# Nanobody design against a Dielma fastidiosa endoglycosidase

The nanobody covered a mostly helical surface of mannosyl-glycoprotein endo-beta-N-acetylglucosaminidase from Dielma fastidiosa, together with neighbouring loops. All structures and binding effects described here were computed, and none was measured in a laboratory.

Target sequence: MSSAETRIDENHTPLDAISSRLTPLSGLEFYEMATDYGIDASFALATWAWETGWGTSELWLNSNNPAGITCGDVYCSYDSQKQGLQAMFNLMRYYVNELGRNTVASVREKWSESEDAEMIVQIMEEIHGPNKSS

Starting binder: QVQLVESGGGLVQPGGSLRLSCVASGFTISDYNFNWFRQAPGKEREFVAGVIRGIGRTYYADSVKGRFTVSRDDAKNTVYLQMNSLKPEDTGVYYCKRHHANPAGALWGQGTQVTVSS

Here is the predicted structure of the unmutated complex.
Amino acid sequence: MSSAETRIDENHTPLDAISSRLTPLSGLEFYEMATDYGIDASFALATWAWETGWGTSELWLNSNNPAGITCGDVYCSYDSQKQGLQAMFNLMRYYVNELGRNTVASVREKWSESEDAEMIVQIMEEIHGPNKSS
Amino acid sequence: QVQLVESGGGLVQPGGSLRLSCVASGFTISDYNFNWFRQAPGKEREFVAGVIRGIGRTYYADSVKGRFTVSRDDAKNTVYLQMNSLKPEDTGVYYCKRHHANPAGALWGQGTQVTVSS
Repeated sequence: MSSAETRIDENHTPLDAISSRLTPLSGLEFYEMATDYGIDASFALATWAWETGWGTSELWLNSNNPAGITCGDVYCSYDSQKQGLQAMFNLMRYYVNELGRNTVASVREKWSESEDAEMIVQIMEEIHGPNKSS
Repeated sequence: QVQLVESGGGLVQPGGSLRLSCVASGFTISDYNFNWFRQAPGKEREFVAGVIRGIGRTYYADSVKGRFTVSRDDAKNTVYLQMNSLKPEDTGVYYCKRHHANPAGALWGQGTQVTVSS
């Protein structure tokens, strides 16, 4: 699917696709957050994976920031990983509801000025694909 | 200062192979994701491949899957793109890019020309 046509303004991703992947929190908790915020779970997971290197970045590990969210001129820091994820989902929901950005391309254009929407789609395709143990 | 320098481009016949290198200086690549992009004359720049920090998962545009392999060697501070079964449509300038969530932290190399022609 192209990043310009892939909708993210509701969850289209089954729990099994999410729970078979490395996730922040448990797979069930992450899936339920995505559903509660009206955001596609695979898009949110791909954003976290790309921005944190599948959970290895210091920003995630030390500041609970799942997606490079900025507070003024510095990266935001959160009191917990759950609170950081809530901020990420809140921002995604704001882009959808208030800015009318409901596709991968339109959200990534605002989220990051880097040309990474195709990268996000490739990670989403991995999430939806067969689970390959490595 | 900080920079990325691509090399390994050249003229090659269809079906041939090239290995591109992207050597980083002024910083350690282990902390960053990297992408390869390419741009043909008169076309927009397009994603080719990506490699993620940490466990090193790789991702590819559909047009290059099965033919190109991106890799990283953190000990050598270098990112590679192995290009096999090259086609004329692979012709273009290939750029290495360091990804960063903050756009000010993104870093591009100057590019290396790849020409696939008989």

Numbering ran sequentially along each chain, not by an antibody scheme. Each trial made replacements in the parent, the best binder up to that point.

Trial 1. The binder was changed by Tyr59→Met in CDR2 and Ala101→Gln in CDR3. The parent had no reliable placement on the target, so the old contacts were unknown. What followed for predicted binding was impairment. The variant could not be placed either, leaving no contacts to explain the result.

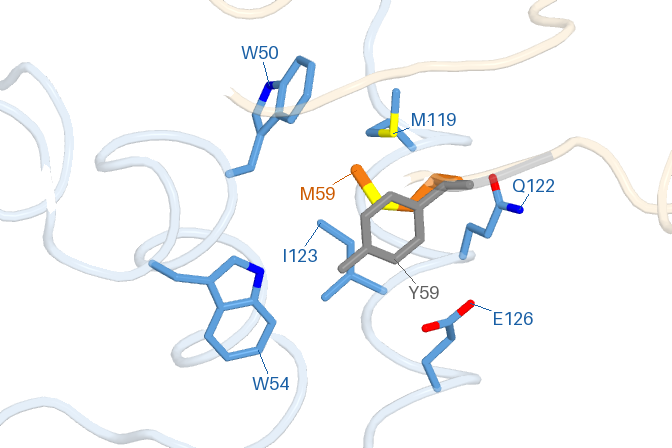
Tyr59→Met near target Trp54, Met119 and Glu126, with the old side chain gray, the new one orange and target residues blue. Dashes in these pictures mark polar contacts in a single prediction; a bond that most other predictions lack is treated as absent in the text.

Trial 2. His100→Arg replaced a CDR3 residue whose contacts were likewise unknown. The complex was predicted to form more readily, and this design became the parent. The binder now took a defined position, yet Arg100 only grazed target Tyr75 and Ser112, which hardly explained the gain.

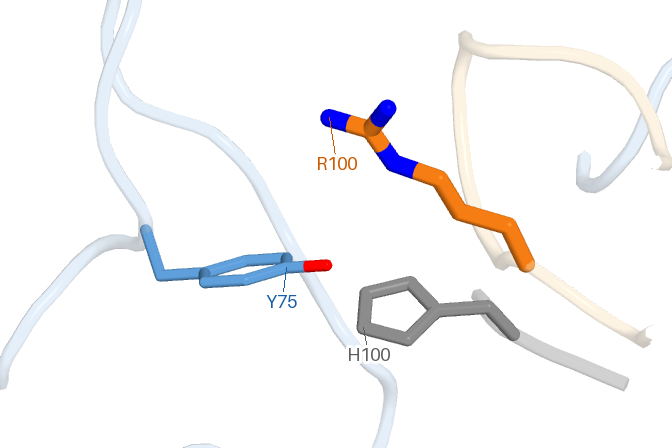
His100→Arg beside target Tyr75.

Trial 3. Ile52→Phe altered a CDR2 residue resting against target Trp50, Gly53 and Met119. Asn102→Asp altered a CDR3 residue that lay against target Trp111 and shared a backbone hydrogen bond with it. Against the parent, the pair was predicted to leave a far poorer binder. No dependable pose remained, perhaps because the ring was too bulky or the new charge unsuited to an acidic surface.

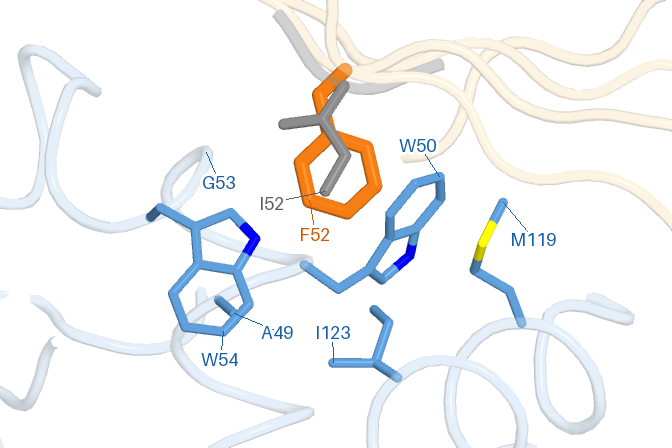
Ile52→Phe among target Trp50, Gly53, Trp54 and Met119.

Trial 4. CDR2 was changed by Arg53→Tyr and Tyr59→Phe. Arg53 had hydrogen-bonded to the backbone and side chain of target Thr56 and touched Ser57. Tyr59 had hydrogen-bonded to target Trp54 and Glu126 while nestling against Met119, Gln122, Ile123 and Glu126. Severe impairment of predicted binding followed, and the placement became uncertain. Phenylalanine lacks the hydroxyl for those bonds, but losing Arg53 could have mattered as much.

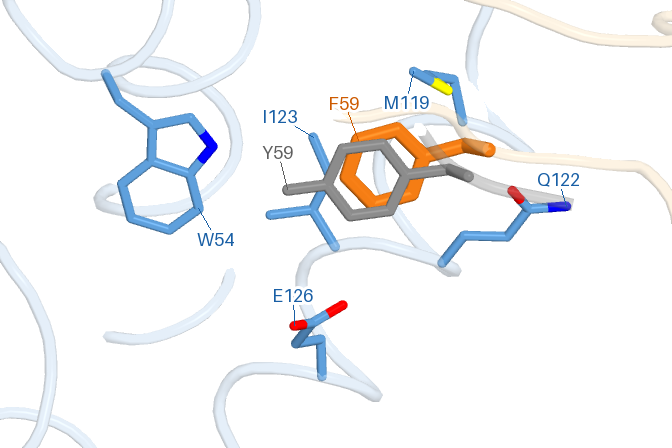
Tyr59→Phe with target Trp54, Met119, Gln122, Ile123 and Glu126.

Trial 5. Tyr59→Leu removed the ring that linked target Trp54 and Glu126, and His99→Leu replaced a CDR3 residue that touched and hydrogen-bonded to target Trp50 and Glu51. The complex was expected to form much less readily. Its geometry was unresolved, plausibly because a leucine side chain could supply hydrogen bonds at neither site.

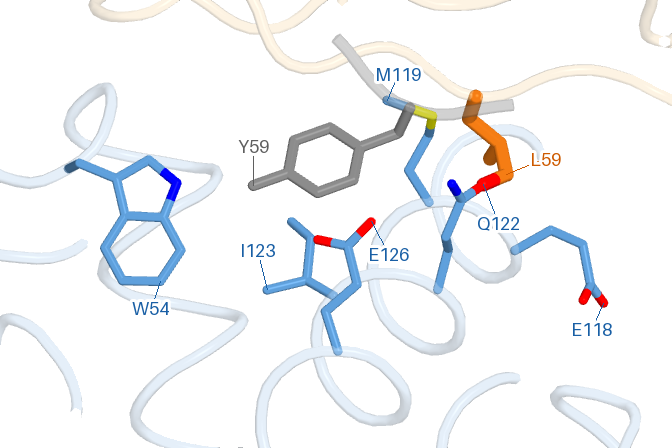
Tyr59→Leu near target Trp54, Met119 and Glu126.

Trial 6. Tyr59→Lys replaced the same tyrosine, while Ala101→Ser altered a residue in faint contact with target Glu51, Ala67, Gly68, Trp111 and Ser112. The prediction was a far poorer binder than the parent, with no settled pose. Lysine could in principle pair with target Glu126, but probably could not mimic a flat ring. The serine's share was unknown.

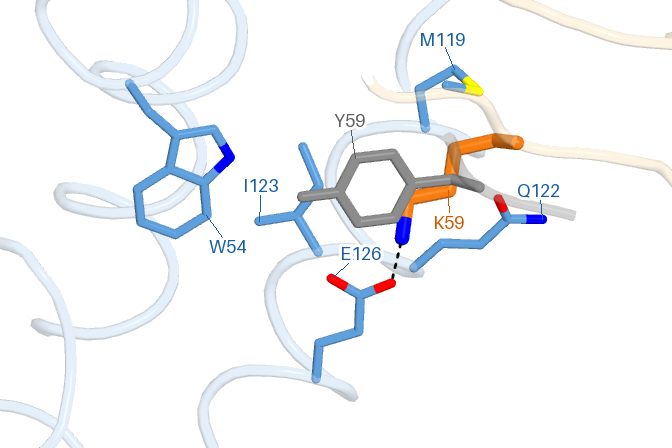
Tyr59→Lys near target Trp54, Gln122 and Glu126.

Trial 7. The binder received Arg57→Ile in CDR2 and Lys97→Asp in CDR3. Arg57 had lain against target Trp54 and formed a salt bridge with Glu126, while Lys97 had only brushed target Ser114, Glu115 and Asp116. The computed effect on binding was a large impairment, without a reliable placement. Both replacements removed positive charge near target carboxylates, a likely cost.

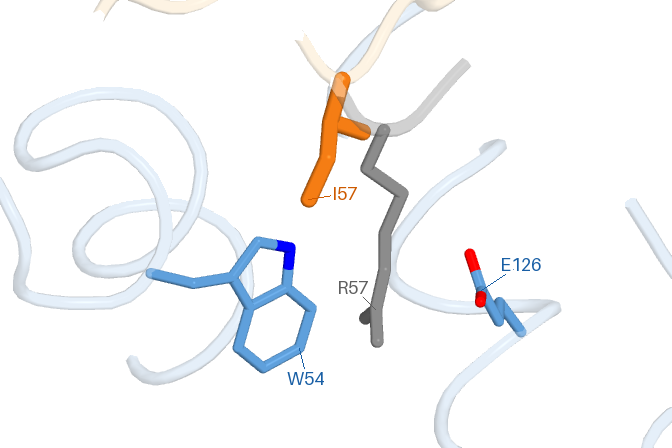
Arg57→Ile with target Trp54 and Glu126.

Trial 8. Arg57→Gln alone replaced the arginine that contacted target Trp54 and Glu126. The modelled complex formed far less readily and had no clear geometry. Glutamine is polar but shorter and neutral, which suggested that the position needed arginine's charge, its reach or its flat face against the tryptophan.

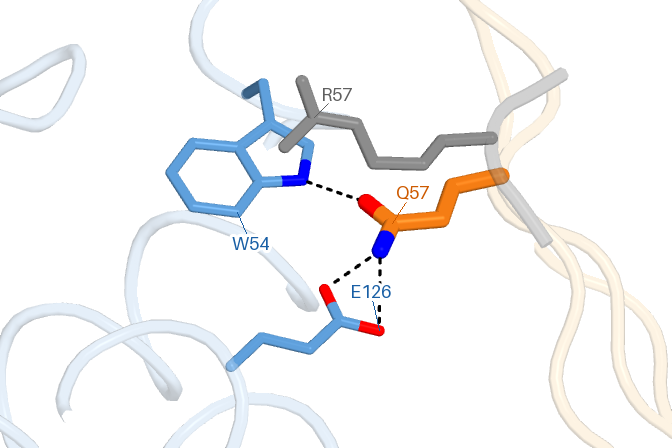
Arg57→Gln with target Trp54 and Glu126.

Trial 9. Arg53→Pro replaced the CDR2 partner of target Thr56 and Ser57. Against the parent, it was predicted to leave a much poorer binder, which could not be placed with confidence. Proline offers no hydrogen-bond donor and restricts the backbone, so lost bonds or a distorted loop may have been responsible.

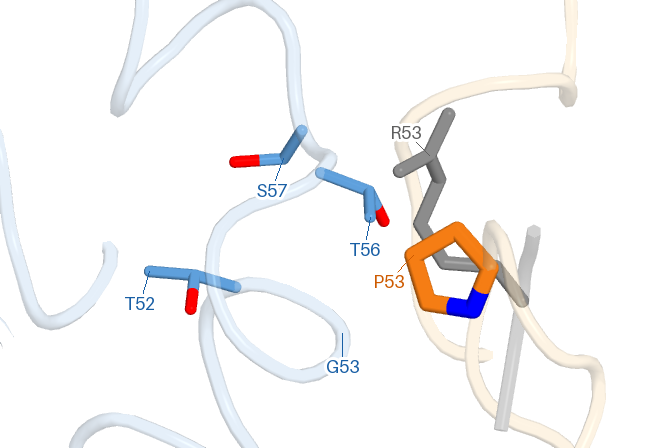
Arg53→Pro beside target Thr52, Gly53, Thr56 and Ser57.

Trial 10. The binder was changed by Ile55→Gly, at a CDR2 position without lasting target contact, and Ala101→Phe, where alanine had barely reached target Glu51 and its surroundings. What followed for predicted binding was enhancement, and both replacements were carried forward. Gly55 still had no regular partner, whereas Phe101 lay against target Glu51. The ring probably filled space that alanine had left empty, although glycine may also have relaxed CDR2.

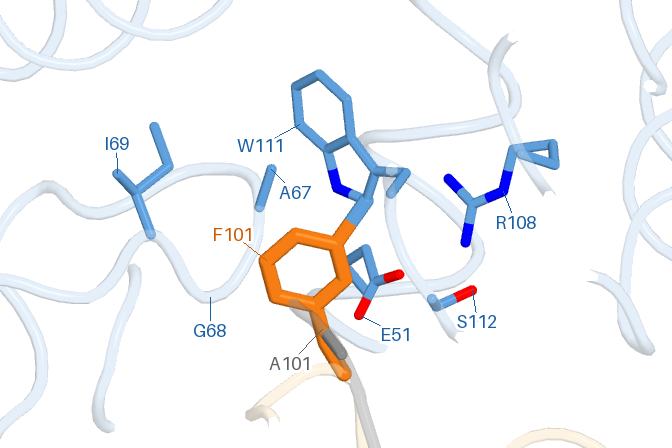
Ala101→Phe among target Glu51, Ala67, Gly68, Trp111 and Ser112.

Trial 11. Asn33→Phe replaced a CDR1 residue that touched target Trp50 and hydrogen-bonded to its backbone. Phe101→Tyr added a hydroxyl to the ring on target Glu51. The complex was predicted to form much less readily, and no trustworthy pose emerged. Position 33 may have needed a small polar side chain, or the added hydroxyl may have fitted badly.

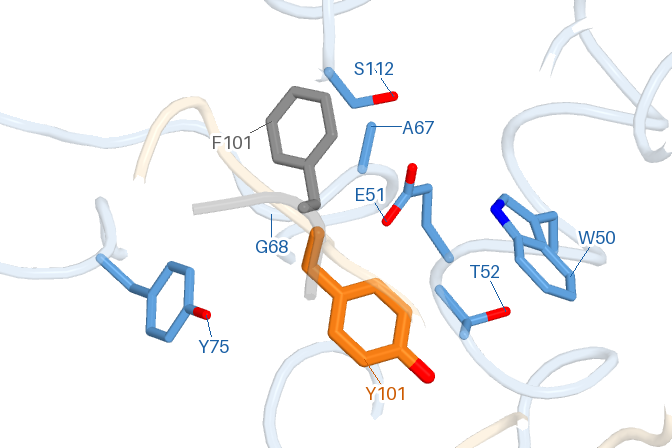
Phe101→Tyr, laid onto the parent's pose, near target Glu51, Ala67, Gly68 and Tyr75.

Trial 12. Arg53→Lys altered the residue bonded to target Thr56, and Tyr59→Trp the one bonded to target Trp54 and Glu126. The pair was predicted to leave a far poorer binder than the parent. Its placement was uncertain despite the retained charge and aromatic character, suggesting that exact shape mattered at one or both sites.

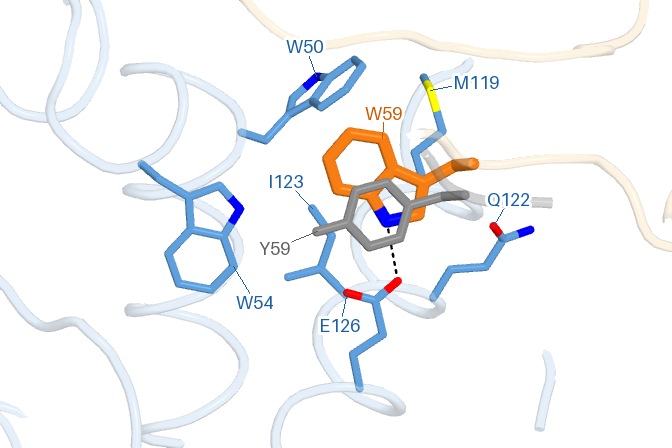
Tyr59→Trp near target Trp54, Met119 and Glu126.

Trial 13. The replacements were Arg57→Asn, at the contact with target Trp54 and Glu126, and Phe101→Trp, at the contact with target Glu51. Heavy impairment of modelled binding followed, with no defined pose. As with glutamine in trial 8, losing the arginine could have sufficed, so the larger ring could not be judged.

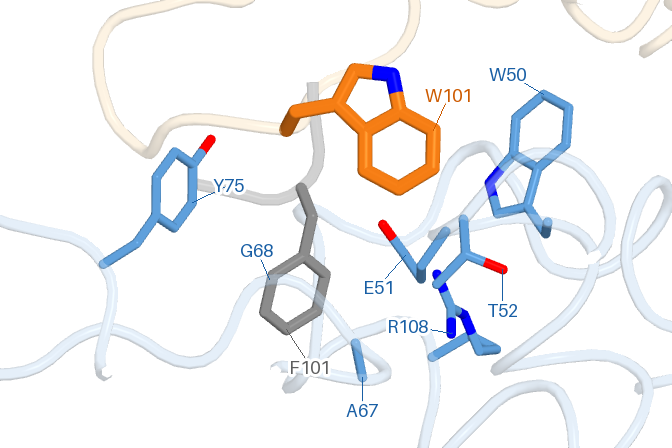
Phe101→Trp, laid onto the parent's pose, near target Glu51, Tyr75 and Arg108.

Trial 14. Arg53→Ile replaced the partner of target Thr56 and Ser57, and Arg100→Glu reversed the charge of a residue that skimmed target Tyr75. The complex was expected to form far less readily. No contacts could be assigned, but lost hydrogen bonding and repulsion from the acidic surface were both plausible causes.

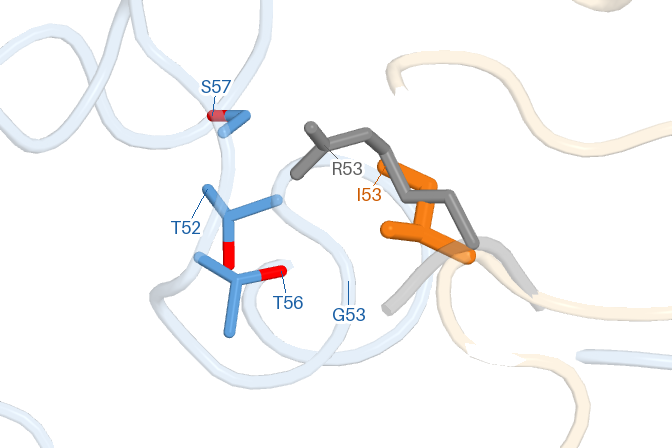
Arg53→Ile beside target Gly53, Thr56 and Ser57.

Trial 15. Arg57→Trp and Tyr59→Asn replaced neighbours that both engaged target Trp54 and Glu126. Against the parent, they were predicted to leave a much poorer binder, with no dependable placement. Tryptophan cannot form a salt bridge, and asparagine was probably too short to stand in for tyrosine.

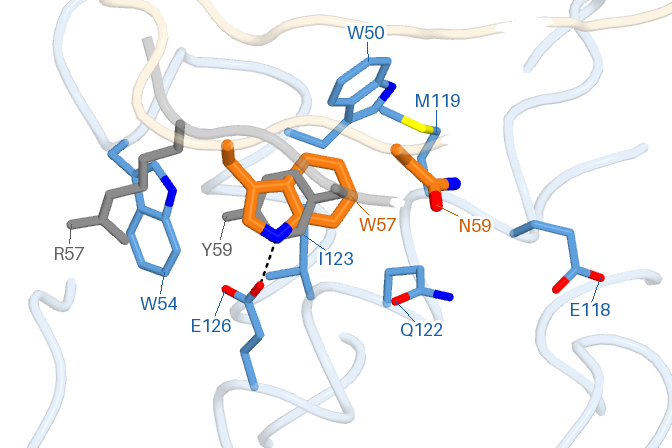
Tyr59→Asn and Arg57→Trp near target Trp54, Met119, Gln122 and Glu126.

Trial 16. The binder was changed by Gly56→Asp, at a CDR2 position with no persistent contact, and Asn102→Asp, at a residue that now rested on target Tyr75. What followed for predicted binding was severe impairment, and the pose was unresolved. Asp102 had also featured in trial 3, consistent with charge repulsion, though losing glycine's flexibility may have contributed.

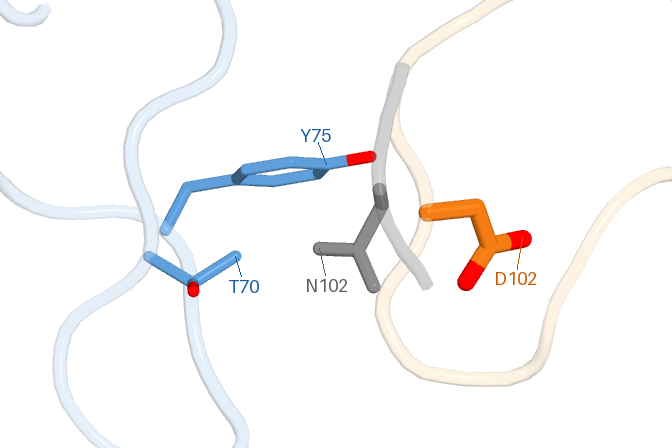
Asn102→Asp with target Thr70 and Tyr75.

Trial 17. In CDR3, Arg100→Tyr replaced a residue that grazed target Tyr75, and Ala106→Phe one without a steady partner. The complex was predicted to form more readily, and this design became the parent. Tyr100 still only grazed Tyr75, but Phe106 reached target Ser114. Binder Arg53 also gained contact with target Gly53, and binder Phe101 with target Leu59. Broader packing was the likely benefit, although neither replacement was tested alone.

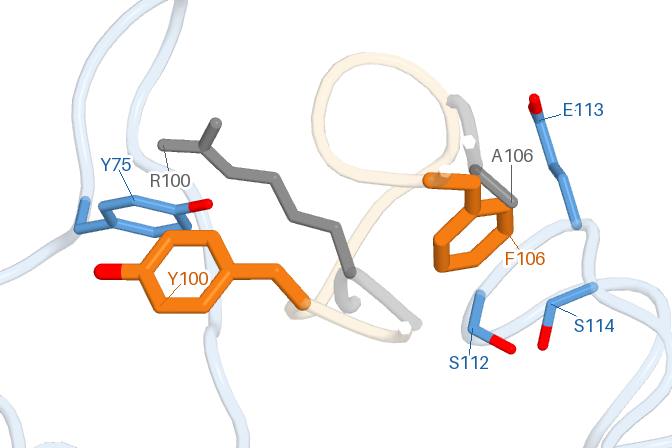
Ala106→Phe and Arg100→Tyr with target Tyr75, Ser112, Glu113 and Ser114.

Trial 18. Tyr100→Arg restored arginine at the light contact with target Tyr75, and Ala104→Glu altered a CDR3 residue with no lasting contact. Against the parent, the pair was predicted to leave a poorer binder. Even so, Arg100 formed a salt bridge with target Glu51 and hydrogen bonds to the backbones of target Gly68 and Trp111. Binder Asn102 gained a backbone hydrogen bond to target Tyr75, and Phe106 shifted from target Ser114 to Glu113, while Glu104 found no steady partner. These contacts did not explain the decline, which may have reflected the negative charge at position 104.

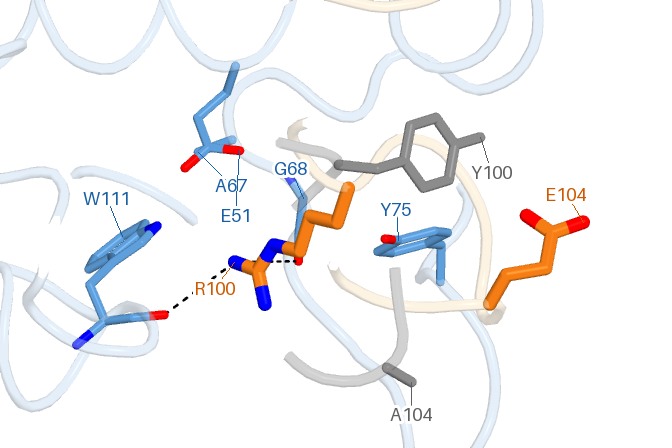
Tyr100→Arg and Ala104→Glu with target Glu51, Gly68, Tyr75 and Trp111.

The best design came from trial 17 and carried Ile55→Gly, His100→Tyr, Ala101→Phe and Ala106→Phe. It was predicted to bind far better than the starting nanobody, with moderate confidence in its interface.

Final binder: QVQLVESGGGLVQPGGSLRLSCVASGFTISDYNFNWFRQAPGKEREFVAGVIRGGGRTYYADSVKGRFTVSRDDAKNTVYLQMNSLKPEDTGVYYCKRHYFNPAGFLWGQGTQVTVSS

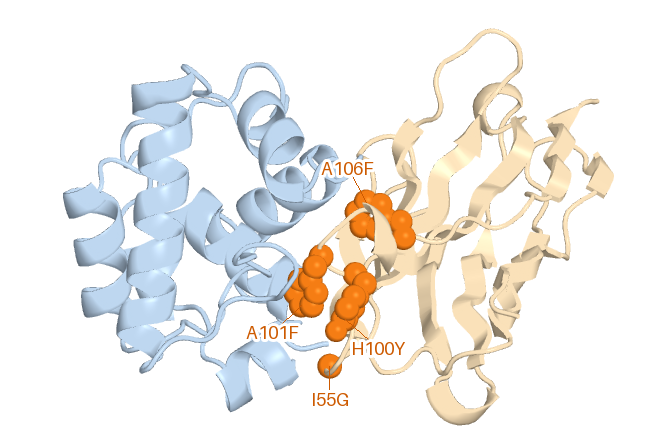
The final complex, with the target pale blue, the binder pale orange and side chains that differed from the start as orange spheres.

The predictions favored keeping the CDR2 contacts. Arg57 supplied a long, positive side chain for target Trp54 and Glu126, and Tyr59 a ring against the target helix around Met119, with a hydroxyl for hydrogen bonding. Aliphatic Ile52 met target Trp50, Trp54 and Met119, while Arg53 lay along target Gly53 and Ser57. Of these positions, only 53 and 57 were tested alone. Polar Asn33, Asn35 and His99 gathered around target Trp50. In the framework, Phe37 lay against target Glu115, Phe47 against target Glu118 and Met119, and Lys65 paired with target Glu125.

In CDR3, the favored designs offered aromatic packing, with Phe101 among target Glu51, Leu59, Ala67, Gly68 and Tyr75, and Phe106 on target Ser114. Neutral Asn102 hydrogen-bonded to target Tyr75. Largely on the evidence of paired replacements, the predictions argued against adding acidic residues, disturbing Arg53, Arg57 or Tyr59 even conservatively, and putting bulkier or more hydrophobic side chains around target Trp50.